# Antibody side-chain swaps against a Robbsia DUF2795 protein

Our target is a DUF2795 domain-containing protein from Robbsia, possibly just one domain of it.

Target sequence: MATGFHADGQGKPDSMSANLQAALATVSFPANKDRVMDAARESGVSNDVLIALDGLPETDYADADALLHALG

Starting antibody Fv, numbered sequentially along each chain: VH: QVQLQQPGAELVKPGASVKLSCKASGYTFTRDFIHWVKQRPGRGLEWIGRILPGIDFIKYNEKFKSKATLTVDKPSSTAYMQLSSLTSEDSAVYYCARETDTGGSFYFYWGQGTTLTVSS VL: QAVVTQESALTTSPGETVTLTCRSSTGAVTTSNYVNWVQEKPDHLFTGLIGGTSNRMPGVPARFSGSLIGDKAALTITGAQTEDEAIYFCALYINSLYVFGGGTKLTVL

In silico complex, binder last:
Amino acid sequence: MATGFHADGQGKPDSMSANLQAALATVSFPANKDRVMDAARESGVSNDVLIALDGLPETDYADADALLHALG
Amino acid sequence: QVQLQQPGAELVKPGASVKLSCKASGYTFTRDFIHWVKQRPGRGLEWIGRILPGIDFIKYNEKFKSKATLTVDKPSSTAYMQLSSLTSEDSAVYYCARETDTGGSFYFYWGQGTTLTVSS
Amino acid sequence: QAVVTQESALTTSPGETVTLTCRSSTGAVTTSNYVNWVQEKPDHLFTGLIGGTSNRMPGVPARFSGSLIGDKAALTITGAQTEDEAIYFCALYINSLYVFGGGTKLTVL
């Protein structure tokens, strides 16, 4: 990510960063994990978030809330 | 402070395959992307693809999808690129590069390159 | 198919300020292109200089800076030195791929 977040997010939560929210806003749901991960990478989410997304079940997610709920 | 170690040279015959190695040290191997880049004289630099070793999250330049295969061996902290069906057009210097997202800086640390010679 | 364009060659003198540019065929260069600058010296010695448009890598002399100027990315060397004679490449993240420019040969006389 080279966009607007301070490098360490000033204590930002990893899985719920603004970059993840921005990425999910670009996704046309329903979406599988691969589409979400591509969008997340393009939006510059941290590598820790990409690793967490990879841990999600292989299914179609109905919307951003369903995906965020699955992350816990 | 060498973070990526590549063999200096490989000599192979046309039609064969080769597996180029990139041994990482000094950081958490699974957390940073490894990129592969091809350099030929007069042809500049061509990005081949990248892999995030912890999860095998791979992206290829379409030009190289049928030529290159990226893998990792996590226990040895080594990234590999296999090149198949070698021709003289594959003779080049191949670099691996680590992309870190430390603090959002997206720094690239380069290996020394492997000179691949494909000769009959 | 994106093309990234750099000056092929520039000449400067020790102590002078020189600016190298990097242009994209797809439009204005922005921070979302994660501009990266790398220096190549003989013999294929690649040293990263700038990541994420403007972030100088640790150990890189302060005379190197990265920025966006107009529609282009720029690498500025303030107070060039003879050891700065090298080839400089930029790379831009475009459509999930990194695309390299053709490189600028900087001569310091």

Every structure and every change in binding you will meet here is a computer prediction, and none comes from the bench.

## H:E99R

We begin in CDR-H3, where H:Glu99 forms a salt bridge with Arg41. (H: and L: mark the antibody's heavy and light chains, and unprefixed residues belong to the target.) Swapping in arginine reverses the charge.

The calculation has no real preference, so the starting design remains our template, the best design so far. The mutant adopts a different pose, however, with H:Arg99 hydrogen bonding to the backbone of His69 and resting against Gly72. The tie therefore says little about whether the original pose needs its salt bridge.

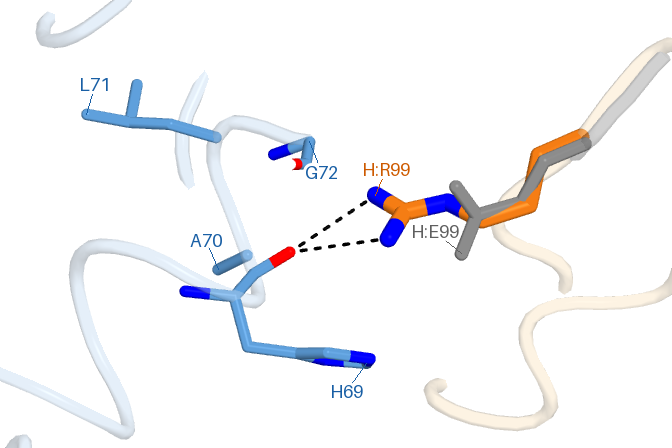
H:E99R near target His69 and Gly72, with the old binder laid onto the new pose, the old side chain in gray, the new one in orange and target residues in blue. Each close-up shows one of several predicted models, with close polar atoms joined by dashes; the discussion ignores those that don't recur across predictions.

## L:Y98L

Over in CDR-L3, L:Tyr98 only grazes Arg41. Suppose we make it leucine.

The calculation rates the two about equally, and we keep tyrosine. Leucine has no lasting contact with the target, while nearby L:Tyr93 gains a hydrogen bond to Arg41. Such a marginal contact seems to cost little when it goes.

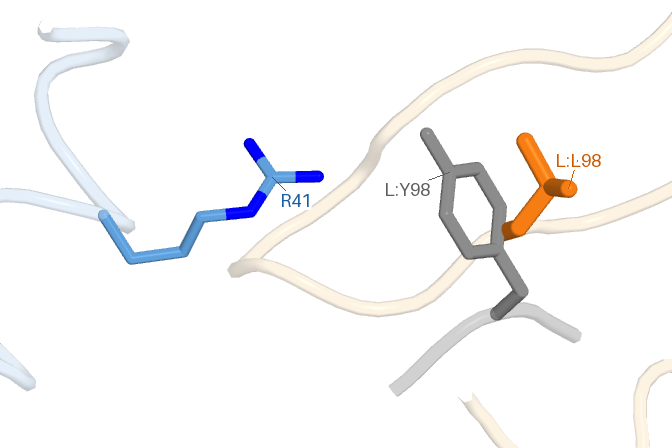
L:Y98L, shown with target Arg41.

## H:F33A

H:Phe33, in CDR-H1, lies against Arg41, Asn47 and Leu50. Alanine cuts its side chain back to a methyl group.

This swap is disfavored by the calculation, and we discard it. The mutant cannot be placed on the target with confidence. An aromatic ring can cover both a leucine and the flat faces of polar side chains, so its removal probably leaves a gap in the interface.

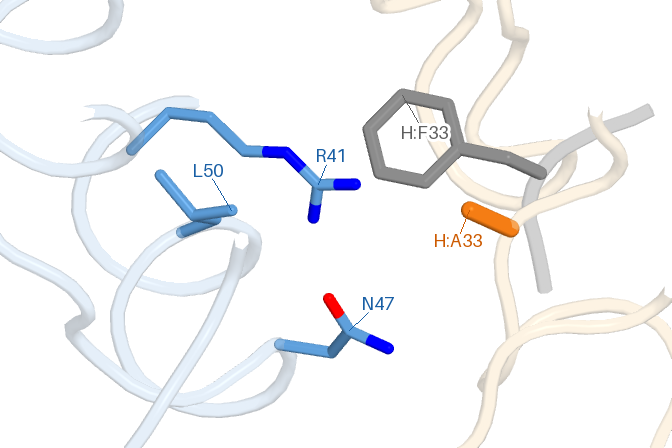
H:F33A, shown with target Arg41, Asn47 and Leu50.

## L:T31I

Now take L:Thr31 in CDR-L1, which has no consistent contact with the target, and replace its hydroxyl with hydrocarbon by making it isoleucine.

The calculation is indifferent, so the template stands. Isoleucine finds no steady partner either. Elsewhere, L:Tyr93 settles against Arg41 and L:Ser96 adds a backbone hydrogen bond to Glu42, with no evident benefit.

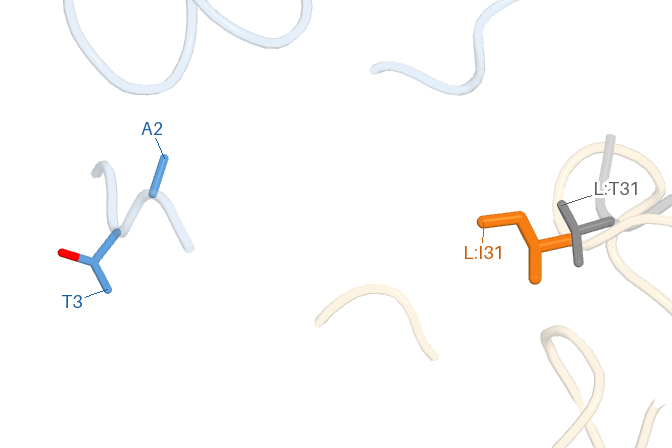
L:T31I, shown with target Ala2 and Thr3.

## H:F106W

H:Phe106 sits in CDR-H3 without reliably touching the target. What happens with the larger ring system of tryptophan?

It is neither favored nor disfavored, and phenylalanine stays. The tryptophan does reach Arg41 and Gly44, so notice that extra contact need not mean better predicted binding.

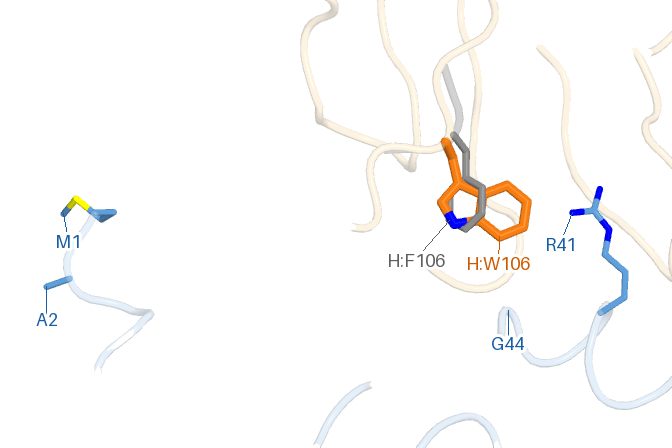
H:F106W, shown with target Met1, Ala2, Arg41 and Gly44.

## H:Y107R

Next door, H:Tyr107 also lacks a steady target contact. This swap trades its ring for a flexible, positively charged arginine.

The calculation favors the mutant, which becomes our template. Arginine makes no steady contact itself, but H:Phe106 now leans on Arg41, and H:Asp101 comes close to the similarly charged Asp48. The effect may be indirect, through the shape or charge of the loop, though the contacts do not really explain it.

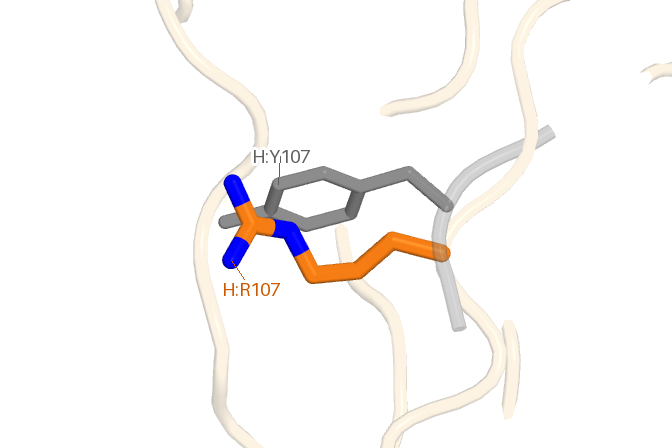
H:Y107R, with no target residue close enough to draw.

## H:D101V

Staying in CDR-H3, we have H:Asp101 nestled against Ser46 and Asn47, hydrogen bonded to the Asn47 backbone and close to Asp48. Valine removes the negative charge and the polar atoms of the side chain.

The swap is strongly disfavored by the calculation, and aspartate stays. No dependable pose emerges for the mutant. Most likely the hydrogen bond at the start of this target helix matters more than any repulsion from Asp48, although a branched valine might also disturb the antibody loop.

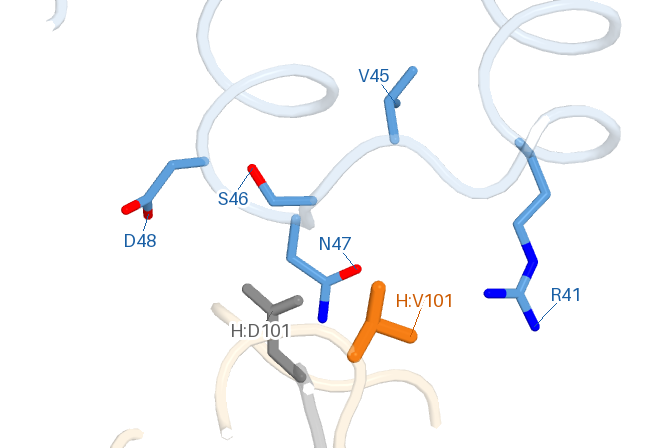
H:D101V laid onto the earlier design's pose, with target Arg41, Ser46, Asn47 and Asp48.

## H:F57W

Let's move to CDR-H2, where H:Phe57 packs against Met37, Arg41 and Leu50. Tryptophan offers a broader aromatic surface and a ring NH.

This mutant is strongly favored by the calculation, so it takes over as the template. H:Trp57 keeps the old partners, extends to Asp38 and hydrogen bonds to Asp34. The indole plausibly suits a patch where hydrophobic side chains lie beside acidic ones.

The surroundings adjust too. L:Tyr34 gains a hydrogen bond to the Gly44 backbone, H:Leu52 leaves Leu50, H:Phe106 leaves Arg41, and H:Asp101 is no longer close to Asp48.

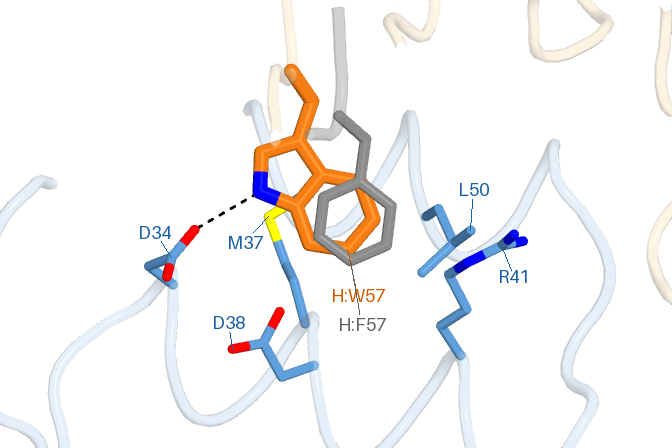
H:F57W, shown with target Asp34, Met37, Asp38, Arg41 and Leu50.

## H:D32A

Back in CDR-H1, H:Asp32 just brushes Asn47. We shorten it to alanine.

The calculation sees little difference, and we leave the template alone. Alanine brushes Asn47 much as aspartate does, and H:Phe106 returns to Arg41. The carboxylate appears to contribute little here.

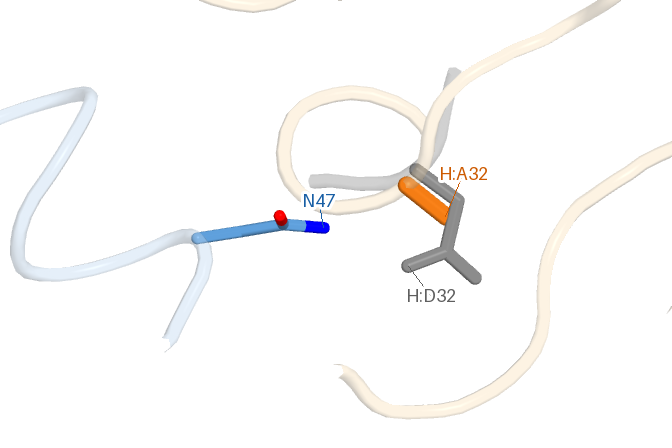
H:D32A, shown with target Asn47.

## H:W57Y

Consider H:Trp57 again, with its hydrogen bond to Asp34 and its packing against Met37, Asp38, Arg41 and Leu50. Tyrosine is another aromatic that can donate a hydrogen bond.

The calculation disfavors it by a wide margin, so we retain tryptophan. Tyrosine still touches Met37 and hydrogen bonds to that residue's backbone and to Asp38, but it loses Asp34, Arg41 and Leu50. Renewed packing by H:Leu52 on Leu50 and H:Phe106 on Arg41 does not compensate. With both phenylalanine and tyrosine trailing, the likely explanation is that only the indole spans this whole patch.

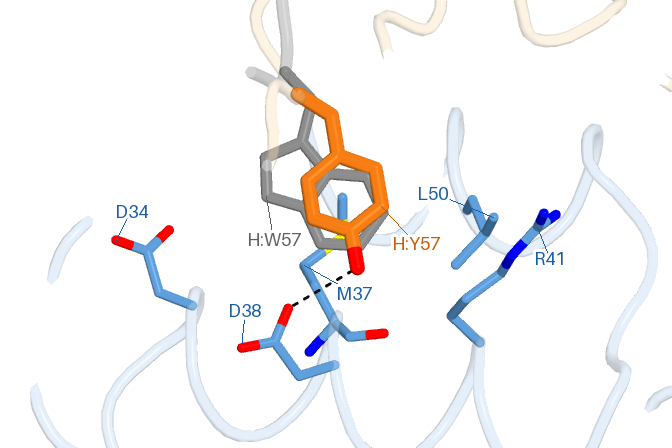
H:W57Y, shown with target Asp34, Met37, Asp38, Arg41 and Leu50.

## H:E99Q

We return to H:Glu99 and its salt bridge with Arg41. Glutamine has nearly the same shape but no charge.

This swap is heavily disfavored, and glutamate stays. Glutamine still hydrogen bonds to Arg41, but the pose shifts, suggesting that the charge helps hold this arrangement together. Remember that arginine's tie at this position came on an earlier template and in a different pose, which may have let it do without the salt bridge.

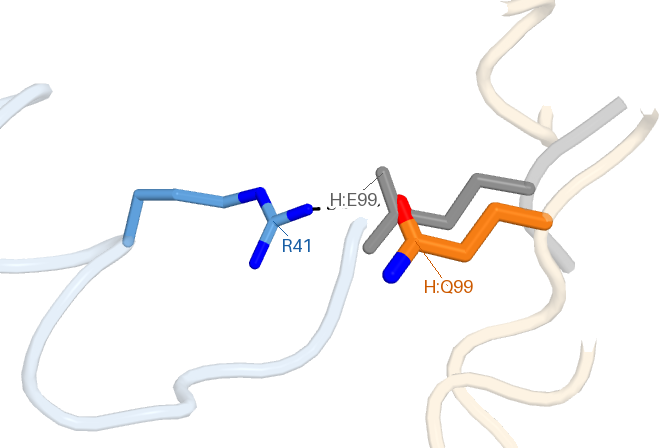
H:E99Q, shown with target Arg41.

## H:I55S

In CDR-H2, H:Ile55 rests on Ile51 and Asp54. Here we substitute a small, polar serine.

The calculation disfavors the mutant, and we set it aside. Serine keeps Asp54 but loses Ile51, which H:Leu52 now touches. H:Asp56 gains a backbone hydrogen bond to Asp54, while also bringing negative charges close together. The lost hydrophobic contact is a likely cause, perhaps compounded by that repulsion.

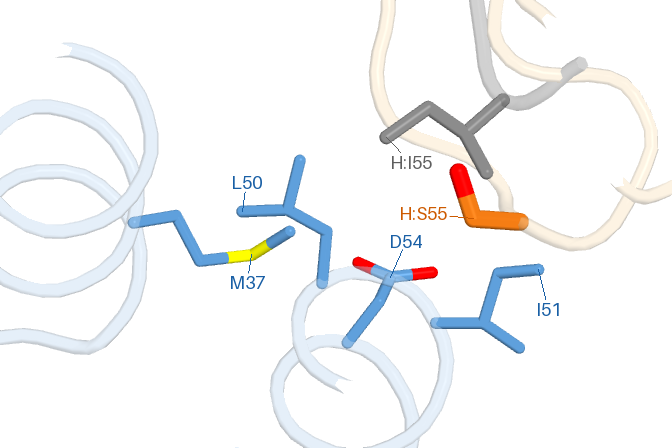
H:I55S, shown with target Met37, Leu50, Ile51 and Asp54.

## L:Y34H

L:Tyr34, in CDR-L1, packs against Glu42 and hydrogen bonds to the backbones of Glu42 and Gly44. We swap it for the smaller ring of histidine.

Histidine is favored by the calculation, and we carry it forward in the template. Of those contacts, it keeps only the hydrogen bond to the Glu42 backbone. A compact polar ring may fit more comfortably at the end of this helix, but the contacts alone do not account for the gain.

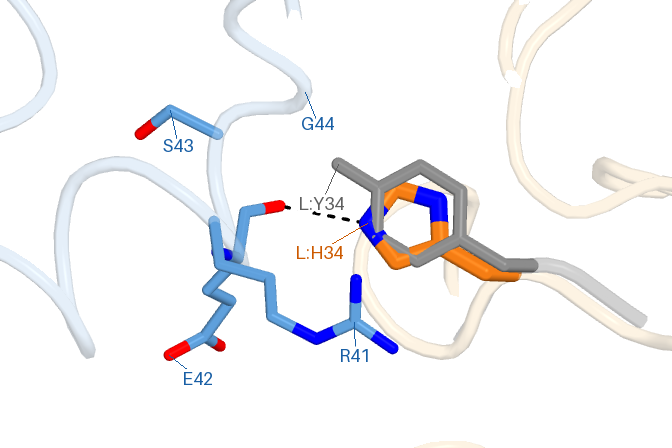
L:Y34H, shown with target Arg41, Glu42, Ser43 and Gly44.

## L:S32R

In the same loop, L:Ser32 touches Glu42. Arginine puts a long, positive side chain there.

The calculation calls it about even, so serine stays. Arginine keeps the contact, adds a salt bridge with Glu42 and hydrogen bonds to Ser43. Perhaps these bonds only repay the cost of taking a flexible, charged side chain partly out of water.

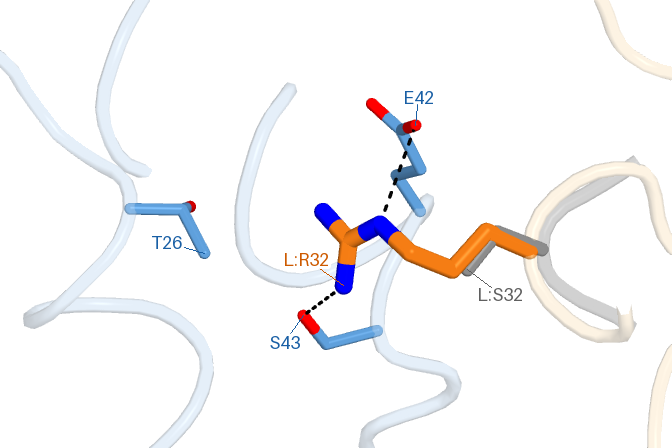
L:S32R, shown with target Thr26, Glu42 and Ser43.

## H:G54L

H:Gly54 in CDR-H2 has no side chain and no persistent target contact. We give it a leucine.

Predicted binding hardly moves, and the template is unchanged. Leucine does pack against Ile51. Since H:Ile55 already contacts that residue, there may be little left to gain.

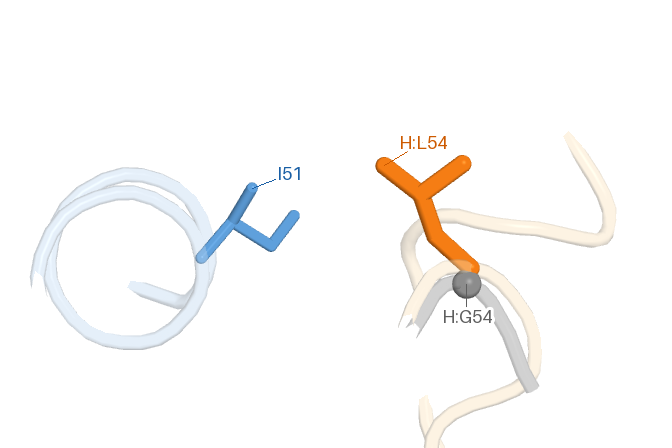
H:G54L, shown with target Ile51.

## H:R50K

H:Arg50, also in CDR-H2, places its positive charge near that of Arg41. Lysine carries the same charge on a smaller group.

Neither is favored over the other, and we keep arginine. Lysine still sits near Arg41, while L:Tyr98 replaces L:Tyr93 as a hydrogen-bond partner of that residue. Any repulsion presumably persists, so we have not learned what removing the charge would do.

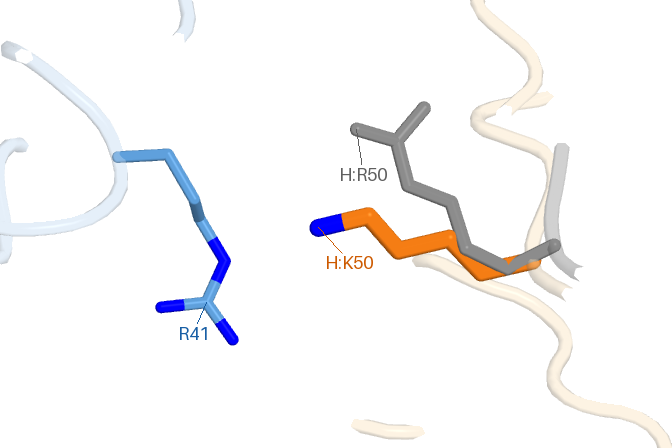
H:R50K, shown with target Arg41.

## The resulting design

The best design overall carries H:Y107R, H:F57W and L:Y34H. The calculation strongly favors it over the start and models its interface with confidence.

Final sequence: VH: QVQLQQPGAELVKPGASVKLSCKASGYTFTRDFIHWVKQRPGRGLEWIGRILPGIDWIKYNEKFKSKATLTVDKPSSTAYMQLSSLTSEDSAVYYCARETDTGGSFRFYWGQGTTLTVSS VL: QAVVTQESALTTSPGETVTLTCRSSTGAVTTSNHVNWVQEKPDHLFTGLIGGTSNRMPGVPARFSGSLIGDKAALTITGAQTEDEAIYFCALYINSLYVFGGGTKLTVL

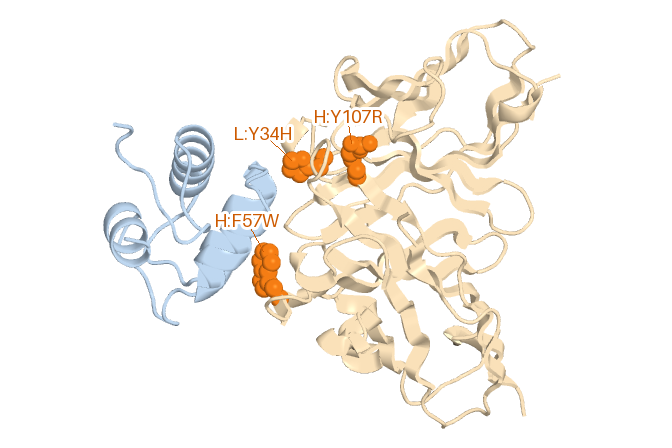
The whole final complex, with the target in pale blue, the binder in pale orange and the side chains that differ from the start as orange spheres.

## What this target wants

The predictions favor a binder organized around Arg41 and the helical surface beside it. In this pose, Arg41 wants a negative partner at H:Glu99, with aromatic packing from H:Phe33 and H:Trp57, which also cover Leu50. Tryptophan is the best of the rings tried at heavy position 57, probably because it reaches Asp34 while still packing on Met37.

Around that core, the predictions favor hydrophobic H:Ile55 against Ile51, H:Asp101 at the Asn47 backbone and compact L:His34 at the Glu42 backbone. H:Arg107 helps without a steady contact. The final model also has salt bridges from H:Arg31 to Asp48 and from H:Lys59 to Asp34 and Asp38, though no swap tests them.

What should you avoid? The calculation disfavors shrinking H:Phe33 or H:Ile55, replacing H:Trp57 with tyrosine, and trading H:Glu99 or H:Asp101 for the neutral residues tried. Extra contacts from bigger side chains at heavy positions 54 and 106 or light position 32 bring no clear predicted gain, so preserving the core comes first.